# Designing a Minibinder Against a SET Domain-Containing Protein

The target is a SET domain-containing protein from Miridae; the sequence shown may be one domain of it.

Target sequence: MSARRSARADFPDPYDHPDGVDCVYIRSSISGDDEMYDVRCSCSSDSPCVDDSCPCVAVSSANYSDGKLIKAKLTESNSSVFECSANCSCEDCQNSLTQKGPSKCLRIAHLGPKGYGVLADDDIAEGSYVCEYAGEILADGSSTADWRYVVTLNETTSDGRQTATFIDASRFGNVGRYLNHSCSPNCALVPVRYEQVAPKVGIFAIRDVRRGEEVCYSYGAGAPSSTPCLCGSATCRLFLPAGGFAKND

Starting minibinder sequence: EKYEAILDSLEQLGYLFSLIFRSIKKAFEAKKSGDAVKFSFFIKKIKDLHDAVKQNLERLEPLYN

Predicted structure:
């Protein structure tokens, strides 16, 4: 019934970049930082990594219920997820959702003035894992030539320190690089960790997404930039947040 | 324009190879220390990076034709 999971790249990823896009497709973020966690569990199928009796779950507290991110983490501004990994010998694990790969309900489509975006090809329920925002995790002090595809992951450590991780999908990216901004988003970004200390960015549905609806998240809450926002929502702020850029390959 | 794409691809290859070589070194260290989990992790990382190298080479080849 249960099997030991591979550390990387076992999950299906049916997506690829549209023709003409100058980007290398990667399934998960690449990093030069190789620091790894040593946390592991051996939970049985009687308690399959669902509560704090699992050492991995205890790192971030409970993540999932019924294969979906719990509501507390959908609405919490500083949510994080620590999953079980190849270090674990757990059975029927319920704490490795993002390692199962992206939703198969996504379609990369050209949306005219917005450039590419992602549409739902079937309904996506609230709390569902959508995909990773995969890219190159930038080293300290490095810079990027193209901020259009950089996600900034801001976190507060348990001792109150602020940290920022920059994930650059301009040269190396997955389906996640095509998600556009919305002022009324249906997805949110959540830091996910399970092997590397460096975080991955998981994209989760924060409400039900209907077939045909664009899958989107908020680029941030900063002051308006000069770049027009084309999200079309009734509550549109008319401009992308500061540091936000149109994604148009 | 064509030359810019070639230069970008060569820079990306250099980056990918630097990660591959570092990962080979880390896999070797893990094997020596008996850390099977780390060994497996870096072997799979090398495989993923190799796939990215293949994609990069496939994009580069038509630019020379």

Every structure and every change in binding described here is a computational model's prediction, not an experimental observation.

## 1. K45I and Q55L

What happens when two polar residues on the binder's second helix become greasy? In the starting design, the first parent, Lys45 forms a salt bridge with the target's Asp34 and hydrogen-bonds to the backbone of its Ser31. Gln55 lies against the target's Val24 and Tyr25 and hydrogen-bonds to the backbone of Tyr25.

The pair is predicted to be severely damaging, and the parent stays. The model no longer settles on a reliable docked arrangement, so no new contacts can be read. One likely factor is that neither Ile nor Leu can replace the lost polar bonds, though the two effects cannot be separated.

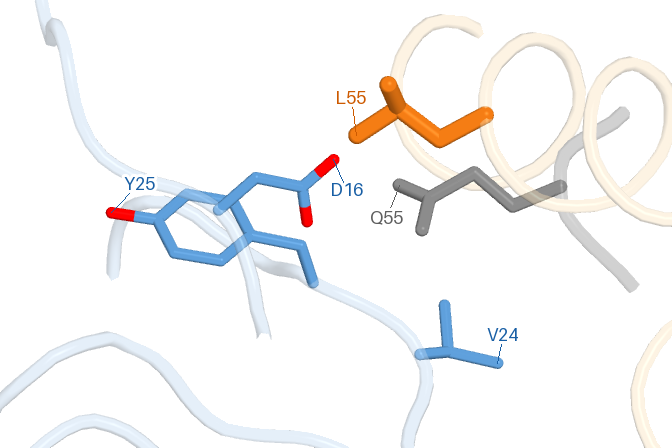
Close-up of Q55L near the target's Asp16, Val24 and Tyr25, with the old side chain gray, the new one orange and the target's residues blue. Dashes in these pictures mark polar contacts in a single prediction; some don't hold up in repeat predictions, and the text doesn't count them.

## 2. Q12E and A52T

Can a negative charge on helix 1 and a slightly larger side chain on helix 2 help? Gln12 rests against the target's Arg171 and Phe172, while Ala52 only grazes its Val24.

This design underperforms the parent in silico and is dropped. Glu12 keeps both neighbors, and Thr52 reaches the target's Ile26. However, the whole binder shifts, and Gln55 loses its hydrogen bond to the backbone of the target's Tyr25. That loss may contribute to the result, but the contacts do not say which mutation causes the shift.

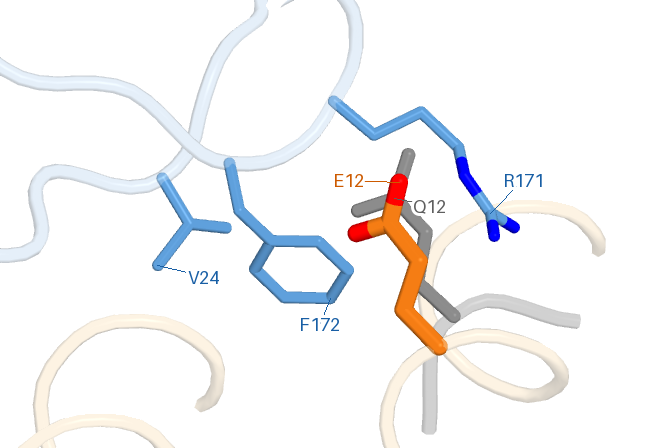
Close-up of Q12E near the target's Val24, Arg171 and Phe172.

## 3. R22K, S23K and V37R

What do three lysine or arginine substitutions do at a surface with several acidic residues? Arg22 touches the target's Gly32 and hydrogen-bonds to its backbone. Ser23 has no steady contact, and Val37 sits against the target's Asn87.

Predicted binding is improved, and all three mutations carry forward into a new parent. Lys22 keeps the bond to the Gly32 backbone. Lys23 forms a salt bridge with the target's Asp34 and hydrogen-bonds to the backbone of Ser31. Arg37 pairs with the target's Asp38, although it also sits near the like-charged Arg40. The new charge pairs probably help, but the three mutations are not tested apart.

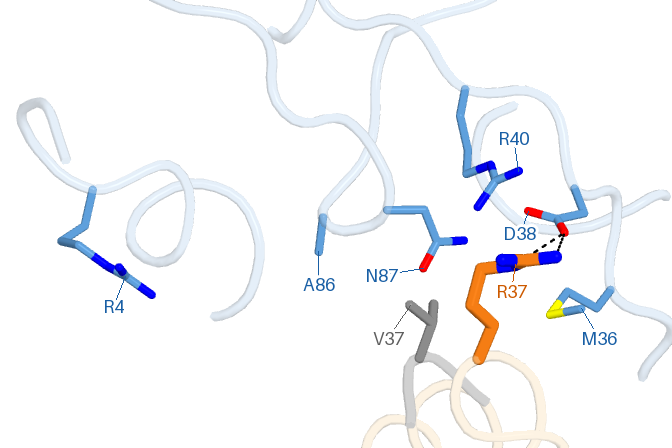
Close-up of V37R near the target's Arg4, Met36, Asp38, Arg40, Ala86 and Asn87.

## 4. Q12R, A52N and Q55I

Could position 12 do more with a positive charge, while positions 52 and 55 change alongside it? In the parent, Gln12 rests on the target's Phe172. Ala52 and Gln55 make only glancing contacts, both touching Val24.

Predicted binding is essentially unchanged, so the parent remains. Arg12 gains a salt bridge with the target's Asp22, Asn52 touches Ile26, and Ile55 has no steady contact. Meanwhile, the binder's Arg59 loses its own salt bridge with Asp22. One charge pair may simply replace another, which would fit the lack of net gain.

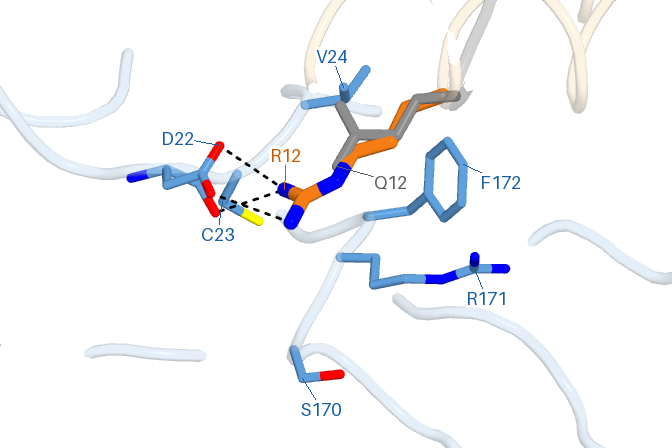
Close-up of Q12R near the target's Asp22, Cys23, Val24, Ser170, Arg171 and Phe172.

## 5. R37P and R59Q

How much depends on the two arginines near either end of helix 2's contact surface? Arg37 forms a salt bridge with the target's Asp38 and lies close to Arg40. Arg59 forms a salt bridge with the target's Asp22 and hydrogen-bonds to the backbone of Cys23.

The pair is predicted to be tolerated, with no real change, and the parent stays. Pro37 makes only faint contacts, while Gln59 keeps the bond to the Cys23 backbone. Two salt bridges disappear without a predicted penalty, and the contacts do not explain why.

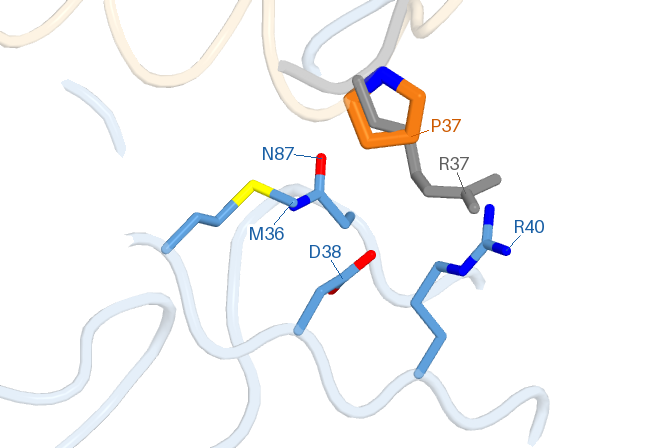
Close-up of R37P near the target's Met36, Asp38, Arg40 and Asn87.

## 6. K38I, K45E and D51W

What if two lysines and an aspartate on helix 2 are replaced together? Lys38 rests on the target's Met36. Lys45 forms a salt bridge with Asp34 and hydrogen-bonds to Gln196, while Asp51 forms a salt bridge with Arg27.

This design is expected to reduce affinity greatly, and it is set aside. Ile38 still covers Met36, and Trp51 lies against the target's Tyr25 in place of the Arg27 salt bridge. Glu45 now faces Asp34 with the same negative charge. That repulsion is a plausible contributor, though the mutations came as a group.

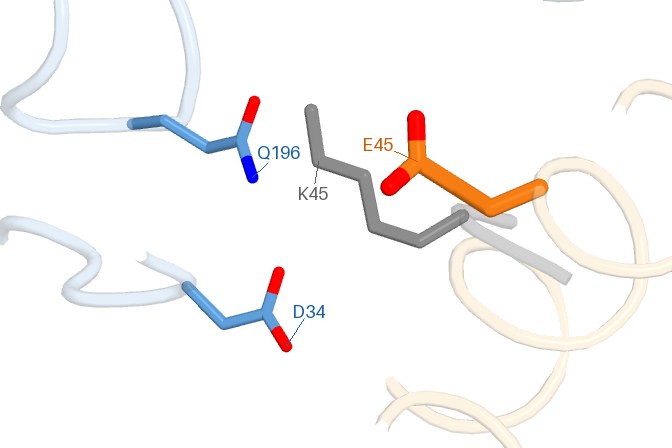
Close-up of K45E near the target's Asp34 and Gln196.

## 7. K44V, K45T and L49K

Can helix 2 trade two lysines for uncharged residues and a leucine for a lysine? Lys44 just brushes the target's Ala9 and Glu195. Lys45 forms a salt bridge with Asp34 and a hydrogen bond to Gln196, and Leu49 packs against Ile30.

The combination is predicted to impair binding severely, leaving the parent in place. No dependable pose emerges, so the new side chains cannot be assigned contacts. Losing the charge at 45 and the greasy side chain at 49 may both matter, but neither is isolated.

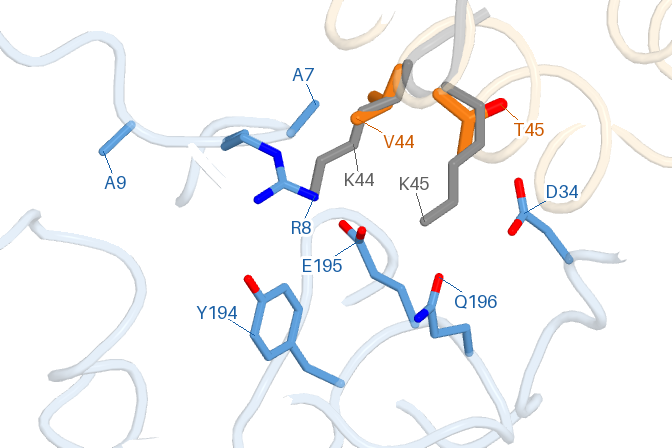
Close-up of K45T and K44V near the target's Ala7, Arg8, Ala9, Asp34, Tyr194, Glu195 and Gln196.

## 8. K23A, K38E and D48Y

What becomes of the binder when Lys23 is cut back to alanine and two other charged residues change? Lys23 forms a salt bridge with the target's Asp34 and hydrogen-bonds to the backbone of Ser31. Lys38 rests on Met36, and Asp48 lightly touches Arg27.

The design falls far below the parent in predicted binding and goes no further. Once more the model gives no trustworthy placement. Ala23 cannot form a salt bridge, which is one possible reason, but the other two mutations may share the blame.

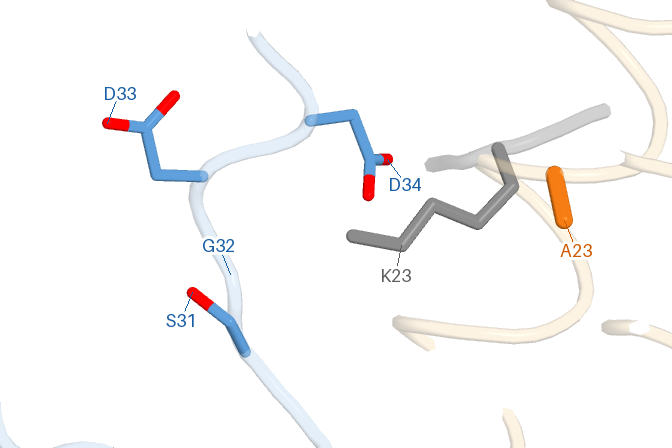
Close-up of K23A near the target's Ser31, Gly32, Asp33 and Asp34.

## 9. K38R, K44R and Q55N

Does it matter which positive residue sits at 38 and 44, and which amide sits at 55? Lys38 rests on the target's Met36. Lys44 brushes Ala9 and Glu195, and Gln55 makes slight contact with Asp16, Val24 and Tyr25.

This design outperforms the parent in silico, and its three mutations are kept in the new parent. Arg38 stays on Met36 and adds a salt bridge with the target's Glu35. Arg44 pairs with Glu195 and hydrogen-bonds to Asn87, despite the nearby Arg8. Asn55 hydrogen-bonds to the backbone of Tyr25. These added polar contacts probably outweigh losses elsewhere, including Lys45's salt bridge with Asp34.

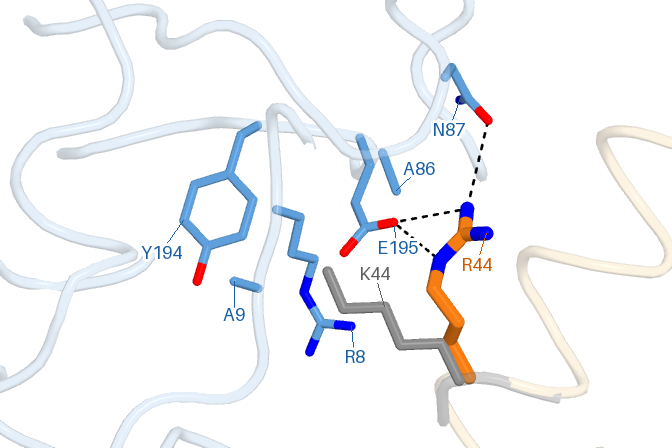
Close-up of K44R near the target's Arg8, Ala9, Ala86, Asn87, Tyr194 and Glu195.

## 10. Y15K, K23N and L49T

Can more polar or smaller side chains serve at three contact positions? Tyr15 covers the target's Phe172 and hydrogen-bonds to Glu136. Lys23 forms a salt bridge with Asp34 and hydrogen-bonds to the backbones of Ser31 and Gly32. Leu49 rests on Ile30.

Predicted binding is reduced, and the parent holds. Lys15 gains a salt bridge with Glu136 but gives up the contact with Phe172 and sits near Arg171. Asn23 and Thr49 have no steady contact. The combined loss of aromatic, charged and greasy contacts likely explains the drop.

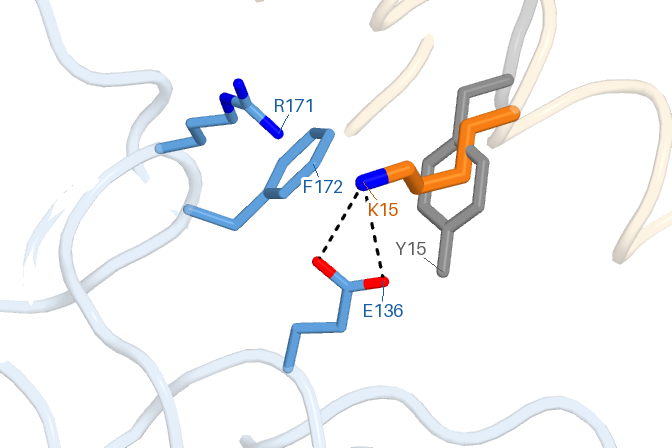
Close-up of Y15K near the target's Glu136, Arg171 and Phe172.

## 11. R37E and F41K

What if position 37 reverses its charge while the aromatic at 41 becomes a lysine? Arg37 forms a salt bridge with the target's Asp38. Phe41 lies across Asp34, Glu35, Met36, Glu195 and Gln196.

The two mutations together are predicted to be strongly damaging, so neither is kept. Glu37 switches partners and pairs with the target's Arg40. Lys41 touches Met36, Asn87 and Glu195 and hydrogen-bonds to the backbone of Tyr37. Since position 37 still has a charge partner, the lost aromatic surface may be the larger cost, but this design cannot prove it.

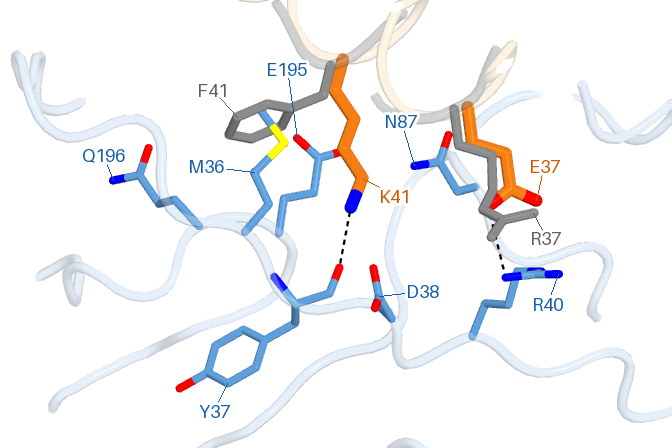
Close-up of F41K and R37E near the target's Met36, Tyr37, Asp38, Arg40, Asn87, Glu195 and Gln196.

## 12. E1S and N56D

Do changes at the binder's first residue and near the end of helix 2 register at all? Glu1 has no steady contact with the target, and Asn56 rests on its Val24.

The pair is predicted to be advantageous, and both mutations join the new parent. Ser1 still touches nothing steadily, and Asp56 keeps the same contact with Val24. The contacts therefore do not explain the improvement.

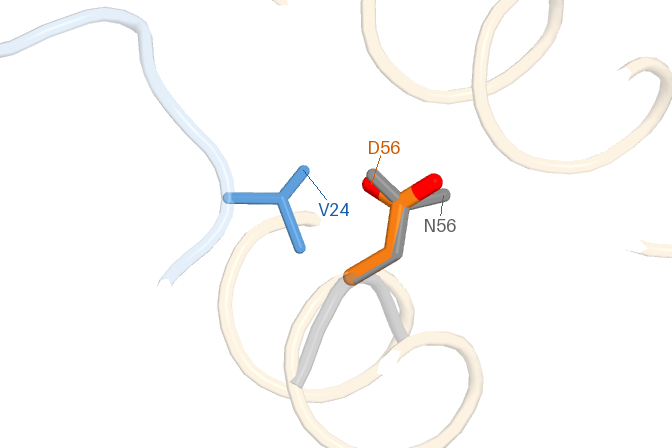
Close-up of N56D near the target's Val24.

## 13. R37E, F41E and R59I

How does the interface respond to acids at 37 and 41, with a greasy residue at 59? Arg37 pairs with the target's Asp38, and Phe41 spans Asp34, Glu35, Met36, Glu195 and Gln196. Arg59 forms a salt bridge with Asp22 and also touches Cys23 and Val24.

The design is expected to reduce affinity, and the parent is retained. Glu37 pairs with the target's Arg40. Glu41 hydrogen-bonds to Asn87 but sits near the like-charged Glu195, while Ile59 keeps only Val24. Repulsion at 41 and the lost salt bridge at 59 are both plausible causes.

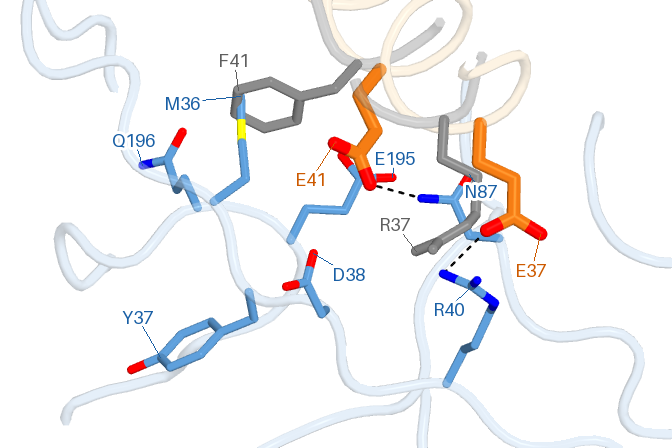
Close-up of F41E and R37E near the target's Met36, Tyr37, Asp38, Arg40, Asn87, Glu195 and Gln196.

## 14. S9A, F42Y and E58K

Is there anything to gain from a hydroxyl at 42, plus two changes away from the contacts? Phe42 only skims the target's Asp34, while Ser9 and Glu58 have no steady contact.

Binding is predicted to stay level, and the parent is unchanged. Tyr42 hydrogen-bonds to the backbone of Asp34, while Ala9 and Lys58 remain without steady contacts. The extra bond appears to add little.

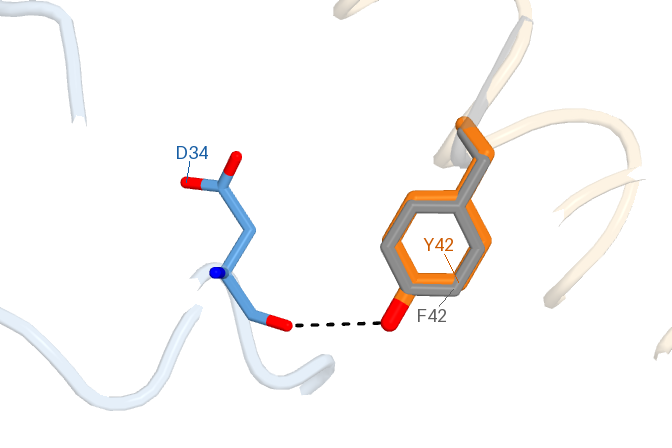
Close-up of F42Y near the target's Asp34.

## 15. Q12T and H50I

Can position 12 shrink while an uninvolved histidine turns greasy? Gln12 rests on the target's Phe172, and His50 has no steady contact.

The model sees no meaningful difference, so the parent stands. Thr12 still touches Phe172, and Ile50 remains uninvolved. Keeping the one existing contact fits the flat result.

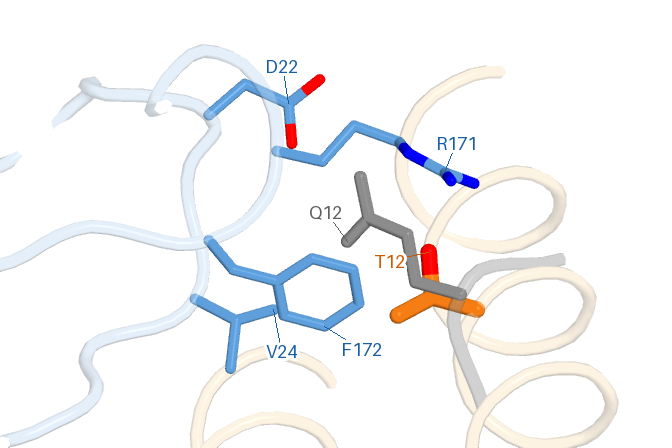
Close-up of Q12T near the target's Asp22, Val24, Arg171 and Phe172.

## 16. R38K, F41A and R44M

What if both arginines at 38 and 44 are replaced and Phe41 is trimmed to alanine? Arg38 rests on the target's Met36. Phe41 covers Asp34, Glu35, Met36, Glu195 and Gln196, and Arg44 forms a salt bridge with Glu195 and a hydrogen bond to Asn87.

This design is predicted to impair binding, and the parent stays. Lys38 keeps Met36, but Ala41 reaches only Met36, Met44 has no steady contact, and the binder shifts. The smaller side chain at 41 and the missing charge at 44 probably both contribute.

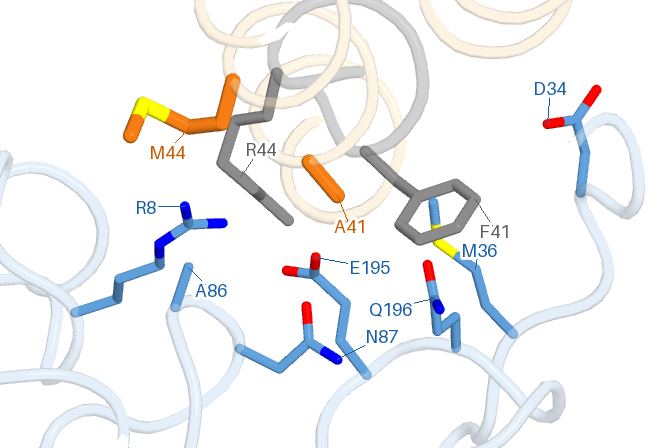
Close-up of F41A and R44M near the target's Arg8, Asp34, Met36, Ala86, Asn87, Glu195 and Gln196.

## 17. F42Y and E58K

And if Tyr42 and Lys58 return without the alanine at 9? As before, Phe42 skims the target's Asp34 and Glu58 touches nothing steadily.

Predicted binding is again unchanged, and the parent is kept. Tyr42 hydrogen-bonds to the backbone of Asp34, and Lys58 stays uninvolved. The matching result suggests that S9A made little difference earlier.

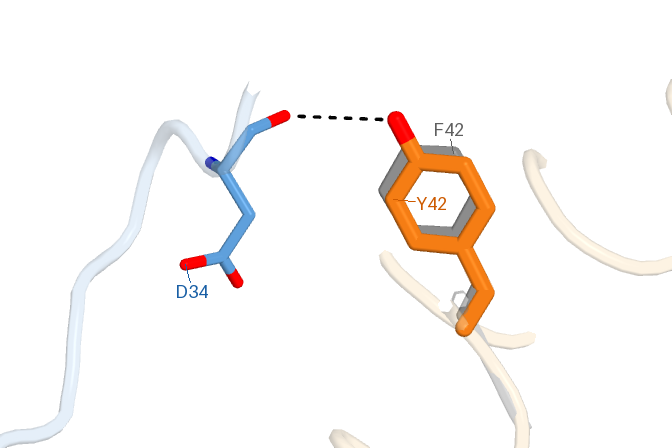
Close-up of F42Y near the target's Asp34.

The best design overall is therefore the parent that gained E1S and N56D, on top of R22K, S23K, V37R, K38R, K44R and Q55N. Its predicted binding is far better than the starting design's.

Final design sequence: SKYEAILDSLEQLGYLFSLIFKKIKKAFEAKKSGDARRFSFFIRKIKDLHDAVKNDLERLEPLYN

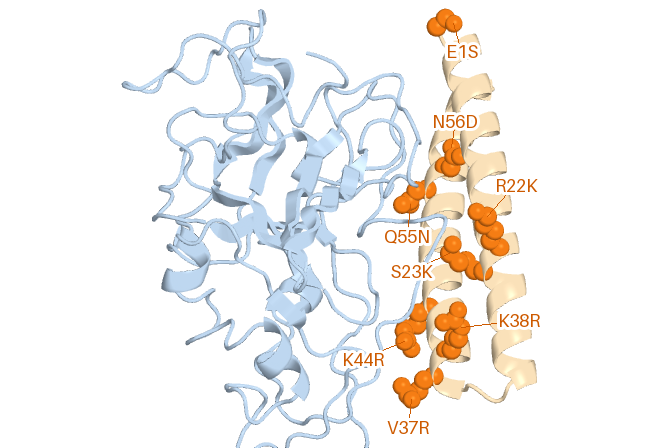
The whole final complex, with the target pale blue, the binder pale orange and the side chains that differ from the start shown as orange spheres.

## What does this target want from a binder?

The predictions favor a positively charged binder face against the target's acidic patches. Lys23 and Lys45 suit the area around Asp34, and Arg44 suits Glu195. Every replacement tried at 23 and 45 from a parent with lysine there came with a predicted loss, though always alongside other mutations. At 38, a long side chain that covers Met36 fits, and arginine appears in the best design.

They also favor keeping Phe41 broad and aromatic: lysine, glutamate and alanine all accompany losses there. Tyr15 against Phe172 and Leu49 against Ile30 look worth keeping, with the same caution about grouped mutations. At 55, asparagine can bond to the backbone of Tyr25, while leucine appeared in a failed pair and isoleucine in a neutral group.

Some positions look forgiving. Position 12 accepts arginine or threonine, 42 accepts tyrosine, and the Arg37 and Arg59 salt bridges can be lost together without a predicted cost. The benefit of Ser1 and Asp56 remains unexplained. What the predictions advise against is placing acid at 45 beside Asp34 or at 41 beside Glu195, and stripping several contacts at once.